# Reading the interface of a thioredoxin minibinder

A tryptophan at the end of a helix, near a strand bearing valines and a methionine, marks this site on the target, thiol reductase thioredoxin from Micromonosporaceae. All structures and binding effects here are computed, not measured.

Target: MADRLRMEASAGRGPMSYVVPVTDATYRARVVESPTPVLLVFLPSGGEVRRAFAPVLAEVAQRLGDGLLVATVDVATNPVTTRAWGVTQTPTSVLFDQGVMQRVLLGVRPADRLVEEIEQAVGPSIATP

Starting binder: MSDAERVEELLSGLSEEDAEYWRRNFERAQELLENGYMDEDAFSDFVENIGSASLEAGARARA

The two are predicted to dock like this:
């Protein structure tokens, strides 16, 4: 859906195209060294939880644009990252600013609630790039 | 042993840069716990595994 539109500005592949997968191999570059705040979302490989949260995460990524990286970790295949942040249940979202955690949010949440939490915690960082 | 002393012990095998990174996150986690933005179970799991991702990444990079 967003593929062609994102290609004119940037590449995209549907609802999750605004959301970046992060692995044990890439978390340092994508999270620790990120120049922007990051919403790191720990998810199971599939199933109802992933289906329910995916459109929410895509909406958050679209609304906050380049001011926030929305990223996912598949907990089944990335145990190092999952363990490092104390994640024992999914979904868990950890908000980072300059590589430092700002919030730990449990469960599927509506996009409006996530945006409110993100702006409360890192609004100055988003507004002052 | 305090949580801070335990954390310093767990970070002692890391580079200064990696240890500083995890120390900053430990301090933030304490604030989040105190302010209700992180529950005790999540905090305990975080402390128990602090620094482990840097050990894994460092080992892979040096191999």
């Amino acid at each position: 859906m967003a593929d062609r539109l994102r290609m004119e500005a940037s590449a995209g592949r549907g609802p999750m195209s605004y959301v970046v997968p992060v692995t044990d191999a890439t978390y340092r570059a994508r999270v620790v060294e990120s120049p922007t705040p990051v919403l790191l979302v720990f998810l199971p490989s599939g199933g109802e939880v992933r289906r329910a949260f995916a459109p929410v995460l895509a909406e958050v990524a679209q609304r906050l644009g380049d001011g926030l990286l929305v990223a996912t970790v598949d907990v089944a295949t990335n145990p190092v990252t999952t363990r490092a942040w104390g994640v024992t249940q999914t979904p868990t979202s950890v908000l980072f600013d300059q590589g430092v955690m700002q919030r730990v949010l449990l469960g599927v949440r509506p996009a409006d609630r996530l945006v409110e939490e993100i702006e409360q915690a890192v609004g100055p960082s988003i507004a002052t790039p | 042993m305090s949580d801070a002393e335990r954390v310093e012990e767990l970070l002692s095998g890391l580079s200064e840069e990696d240890a500083e990174y995890w120390r900053r996150n430990f301090e933030r986690a304490q604030e989040l716990l105190e302010n209700g933005y992180m529950d005790e179970d999540a905090f305990s799991d975080f402390v128990e595994n602090i620094g482990s991702a840097s050990l894994e990444a460092g080992a892979r990079a040096r191999a």

The 63-residue binder meets target Trp85 and Met101 mainly through its second and third helices. Each variant is made from and compared with the reference, the best design so far. Residues belong to the binder unless marked as the target's.

## Serine 52 to tyrosine, alanine 53 to leucine

Q: Is this variant predicted to improve on the reference?

A: No, it is a step backward. In the loop after helix 3, Tyr52 reaches target Val80, while Leu53 adds target Val80 and Ala84 to alanine's contact with target Tyr27. The added contacts do not explain the loss.

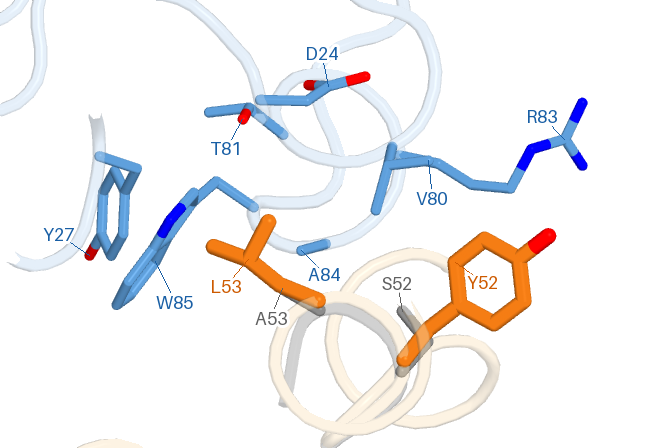
Serine 52 to tyrosine and alanine 53 to leucine (old side chains gray, new orange), with target Tyr27, Val80 and Ala84 (blue). In every panel, a dashed line is a polar contact in that particular model; a bond that most other predictions lack is treated as absent in the text.

## Asparagine 49 to glycine, serine 52 to tyrosine

Q: Gain, loss or no change from these substitutions?

A: Essentially no predicted change. Glycine gives up most of asparagine's packing against target Arg83, but Tyr52 settles there, perhaps compensating.

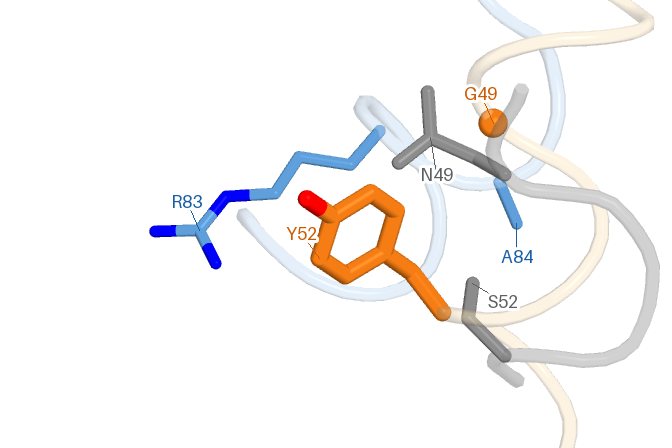
Asparagine 49 to glycine and serine 52 to tyrosine, beside target Arg83 and Ala84.

## Phenylalanine 46 to methionine, asparagine 49 to valine

Q: What would you expect from this pair?

A: Expect much weaker binding, with no reliable placement on the target. In the reference's helix 3, Phe46 lies against target Trp85 and Met101, and Asn49 against target Arg83. Losing the ring may hollow out that hydrophobic contact, though valine also suits helices poorly.

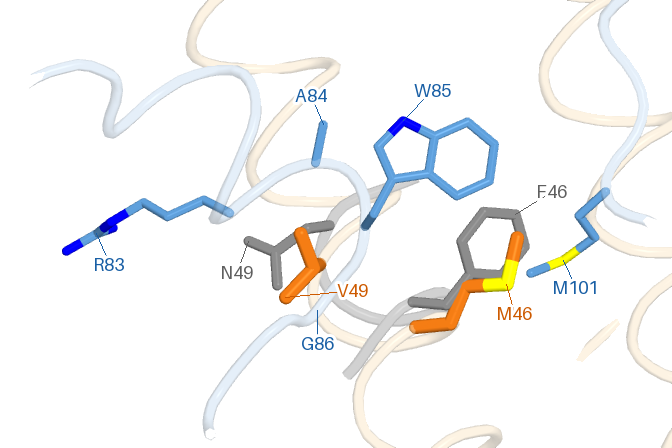
Phenylalanine 46 to methionine and asparagine 49 to valine, with target Arg83, Trp85 and Met101.

## Arginine 24 to glutamate, methionine 38 to phenylalanine

Q: Is an improvement predicted here?

A: No, the two are roughly equal. Glu24 rests against target Val100, which arginine only grazes. Phe38 covers target Met101 and Val104 as methionine does, suggesting either hydrophobic side chain serves in this loop.

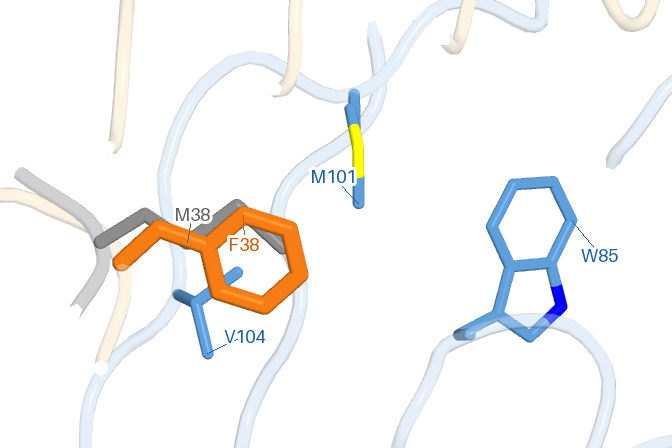
Methionine 38 to phenylalanine, near target Trp85, Met101 and Val104.

## Asparagine 25 to valine, leucine 32 to alanine

Q: Does predicted binding rise, fall or hold?

A: It falls sharply, and no dependable complex emerges. From helix 2, Asn25 hydrogen-bonds to the backbone of target Gly99 and Met101, while Leu32 covers target Met101 and Gln102. Valine's side chain cannot make those bonds and alanine has less reach, so either could be responsible.

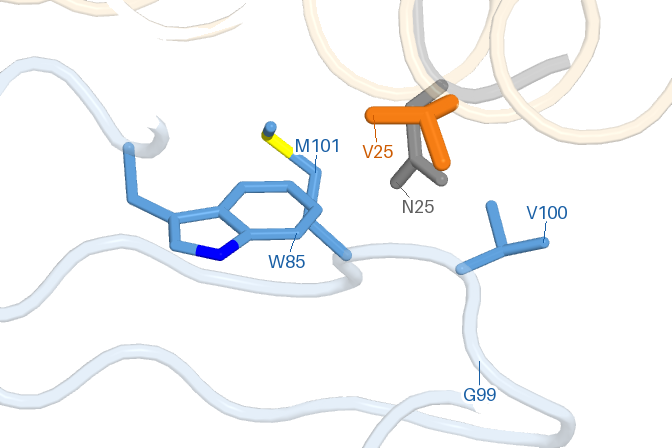
Asparagine 25 to valine, overlaid on the reference pose, with target Trp85, Gly99 and Met101.

## Leucine 32 to tryptophan, phenylalanine 46 to leucine

Q: What should happen when this variant meets the target?

A: Expect far weaker binding, without a trustworthy bound arrangement. Both original residues touch target Met101. Tryptophan may crowd it, while leucine may underfill the space beside target Trp85.

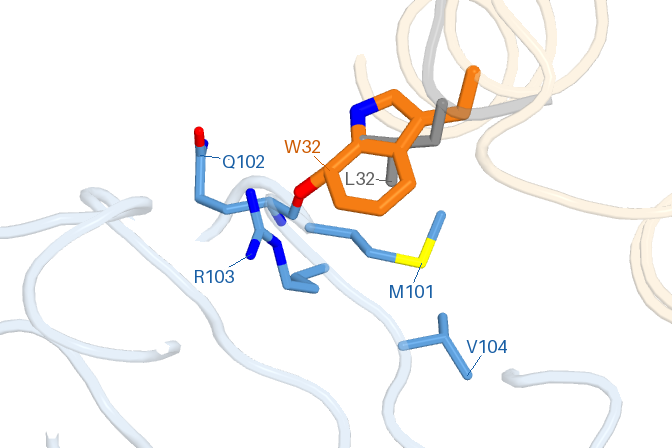
Leucine 32 to tryptophan, along target Met101 through Val104.

## Arginine 28 to lysine, alanine 42 to tyrosine

Q: Is this pair predicted to beat the reference?

A: Yes, it is an improvement, and both substitutions carry forward. Lys28 keeps arginine's contacts with target Val100 and Met101. Where Ala42 merely brushes target Gly86, Tyr42 spreads from helix 3 across target Trp85, Gly86 and Val104 and hydrogen-bonds to the tryptophan's backbone. Filling that space plausibly helps, though neither substitution is tested alone.

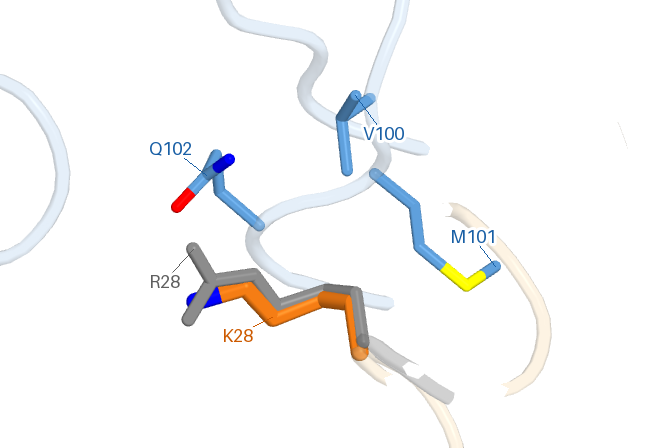
Arginine 28 to lysine, beside target Val100, Met101 and Gln102.

## Tyrosine 37 to glutamate, alanine 53 to glutamate

Q: Gain, loss or no change from two added charges?

A: Little change is predicted. Glu37 trades packing against target Arg103 for a salt bridge, while Glu53 loosens alanine's contact with target Ala84. Surface salt bridges often add little because water competes for the charges.

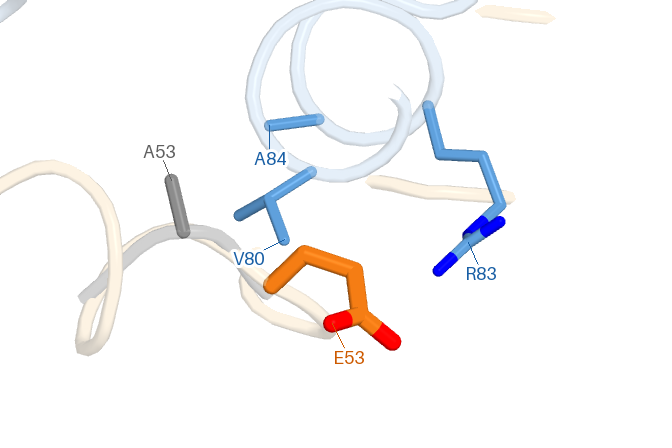
Alanine 53 to glutamate, near target Val80, Arg83 and Ala84.

## Aspartate 45 to serine, alanine 53 to leucine

Q: What would you expect of this variant?

A: Expect stronger binding, probably, and it becomes the reference. Ser45 exchanges aspartate's hydrogen bond to target Thr88 for one to the backbone of target Gly86. Leu53 extends beyond target Ala84 to target Tyr27, Val80 and Thr81, and both Glu17 and the Leu55 backbone engage target Arg28. Leu53 also appears in the unfavorable pairing with Tyr52, so any benefit seems to depend on context.

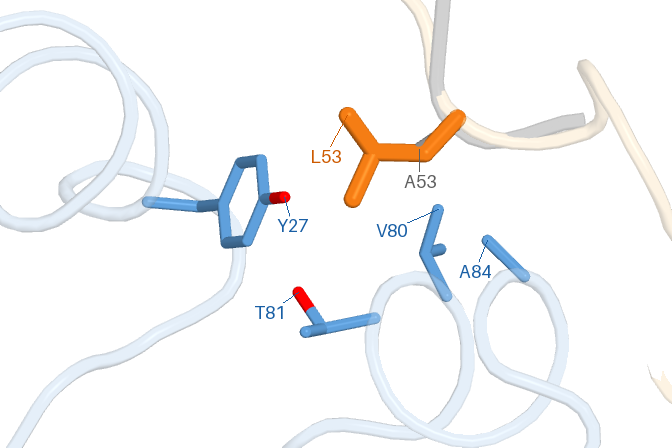
Alanine 53 to leucine, among target Tyr27, Val80, Thr81 and Ala84.

## Tyrosine 21 to leucine, asparagine 49 to glycine

Q: Do the predictions favor this variant over the reference?

A: No, it is a setback. On helix 2, Leu21 still touches target Val32 and Gly99 but loses tyrosine's hydrogen bonds to target Tyr27 and the target Gly99 backbone. Gly49 again largely releases target Arg83, but its earlier tolerance makes Leu21 the likelier cause.

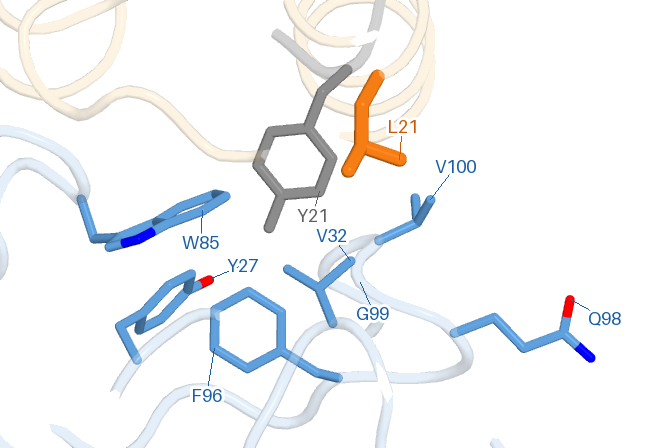
Tyrosine 21 to leucine, with target Tyr27, Val32 and Gly99.

## Asparagine 25 to phenylalanine, serine 45 to alanine

Q: Gain, loss or no change this time?

A: A large predicted loss. Phe25 adds contact with target Phe96, but the two positions forfeit their hydrogen bonds to the target backbone at Gly86, Gly99 and Met101. Covering backbone groups without offering polar partners is probably costly.

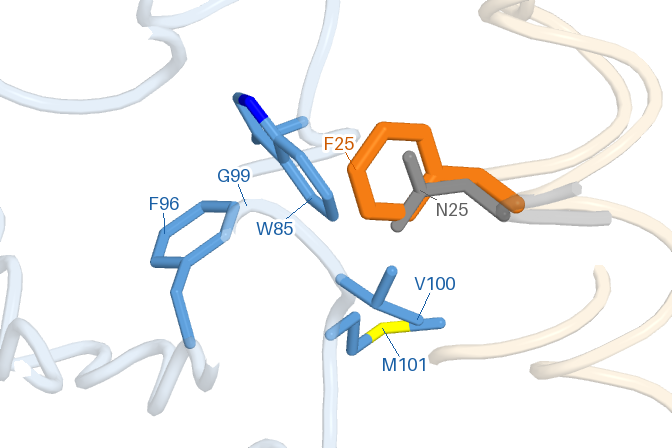
Asparagine 25 to phenylalanine, near target Trp85, Phe96 and Met101.

## Glutamate 17 to aspartate, tyrosine 21 to isoleucine

Q: How would you expect binding to respond?

A: Expect it to weaken greatly. The shorter Asp17 loses the salt bridge to target Arg28, although Asp18 picks one up. Ile21 only skims target Val32 and Gly99 and makes neither of tyrosine's hydrogen bonds, again suggesting that Tyr21 matters.

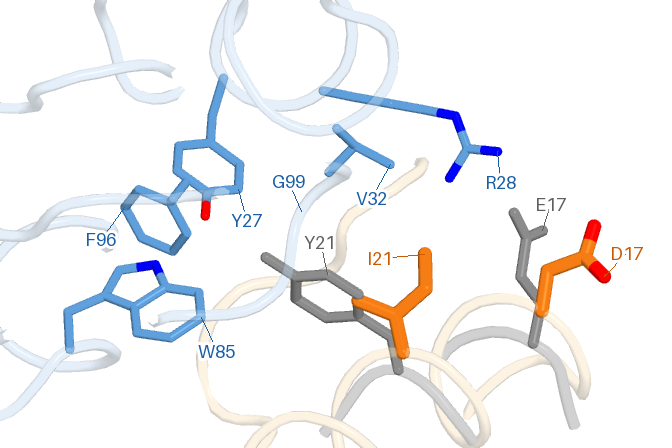
Glutamate 17 to aspartate and tyrosine 21 to isoleucine, with target Tyr27, Arg28 and Val32.

## Lysine 28 to arginine, tyrosine 42 to alanine

Q: Is restoring these starting residues predicted to help?

A: No, it is a long step backward. Ala42 abandons target Trp85 and Val104, and Ser45 loses its hydrogen bond. Arg28 bonds to the target Met101 backbone but brings positive charge near target Arg103. Lost packing and repulsion may both contribute.

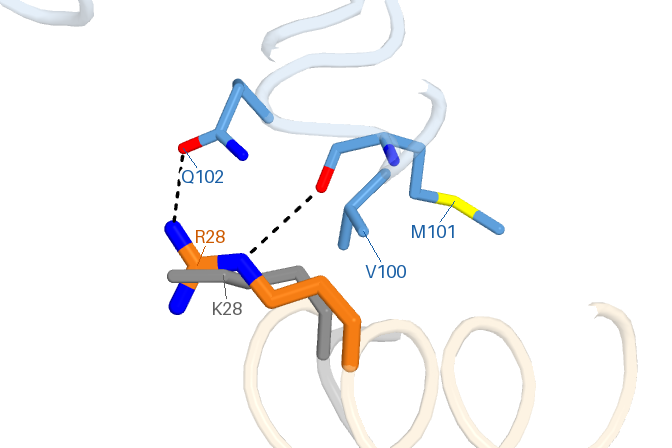
Lysine 28 to arginine, beside target Val100, Met101 and Gln102.

## Asparagine 25 to serine, asparagine 49 to tyrosine

Q: Is the computed result a gain, a loss or neither?

A: A large loss. Tyr49 maintains contact with target Arg83, whereas Ser25 scarcely reaches target Trp85 and loses both bonds to the target backbone. Serine is polar but apparently too short.

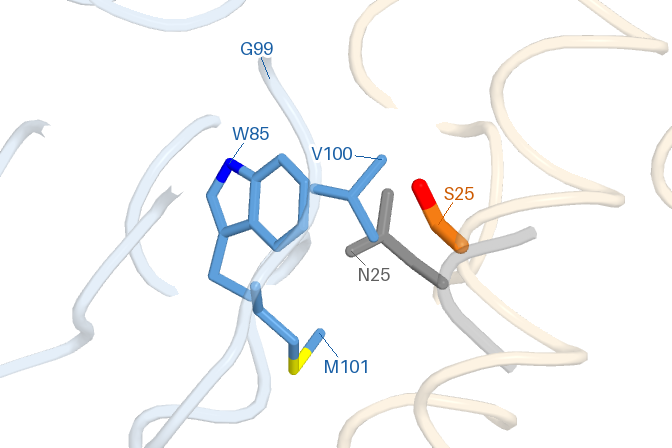
Asparagine 25 to serine, with target Trp85, Gly99 and Met101.

## Asparagine 25 to phenylalanine, tyrosine 42 to phenylalanine

Q: What would you expect from two new phenylalanines?

A: Expect much weaker binding. Both rings lie against target Trp85, but neither can reproduce its predecessor's hydrogen bonding to the target backbone. Tyr21 also loses its hold on target Gly99, as in the other Phe25 variant.

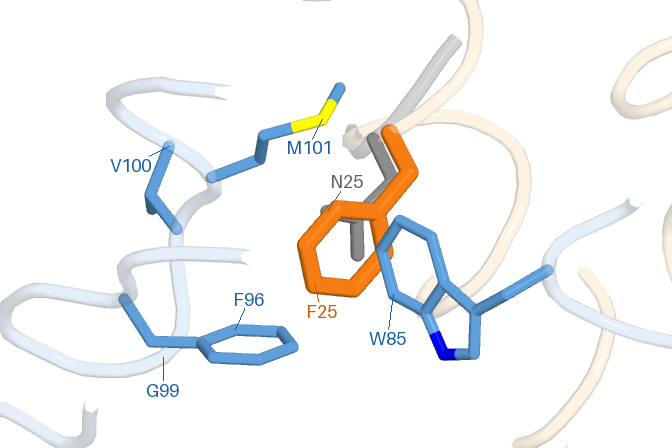
Asparagine 25 to phenylalanine, among target Trp85, Phe96 and Gly99.

## Tyrosine 42 to phenylalanine, arginine 62 to valine

Q: Is this variant a predicted improvement?

A: No, it is about level. Phe42 retains only the contact with target Val104, and position 62 has no lasting target contact either way. The tyrosine hydroxyl thus seems dispensable, which points to Phe25 as the previous variant's main problem.

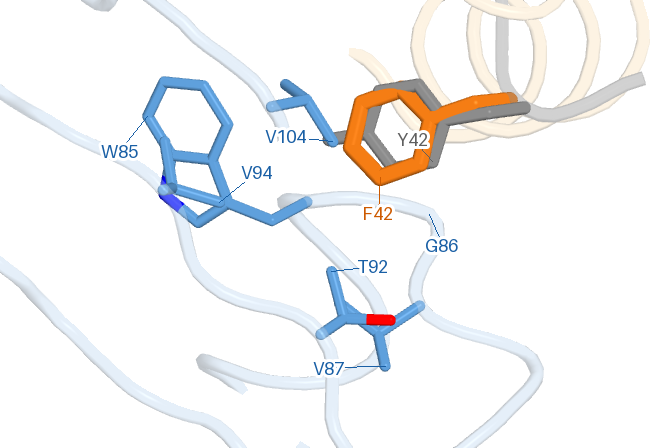
Tyrosine 42 to phenylalanine, near target Trp85, Gly86 and Val104.

## What this target wants

The best design combines arginine 28 to lysine, alanine 42 to tyrosine, aspartate 45 to serine and alanine 53 to leucine. It is predicted to bind far better than the start, with a confidently modelled interface.

Final binder: MSDAERVEELLSGLSEEDAEYWRRNFEKAQELLENGYMDEDYFSSFVENIGSLSLEAGARARA

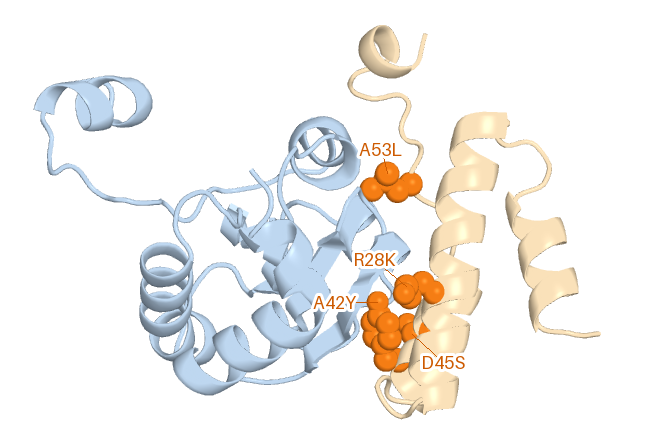
The final complex, with the target pale blue, the binder pale orange and substituted side chains as orange spheres.

The predictions favor hydrophobic cover around target Trp85 and Met101, together with hydrogen bonds to the target backbone. Asn25 and Tyr21 supply such bonds, and every variant replacing either fares worse, though always alongside a second substitution. Phe46, Leu32, methionine or phenylalanine at 38, and an aromatic ring at 42 supply the cover. Lys28 is favored together with Tyr42, and small, polar Ser45 together with hydrophobic Leu53.

The predictions argue against nonpolar or shorter side chains at 25, aliphatic ones at 21, and removing the rings at 42 or 46. Extra contacts or a new salt bridge do not by themselves ensure stronger predicted binding.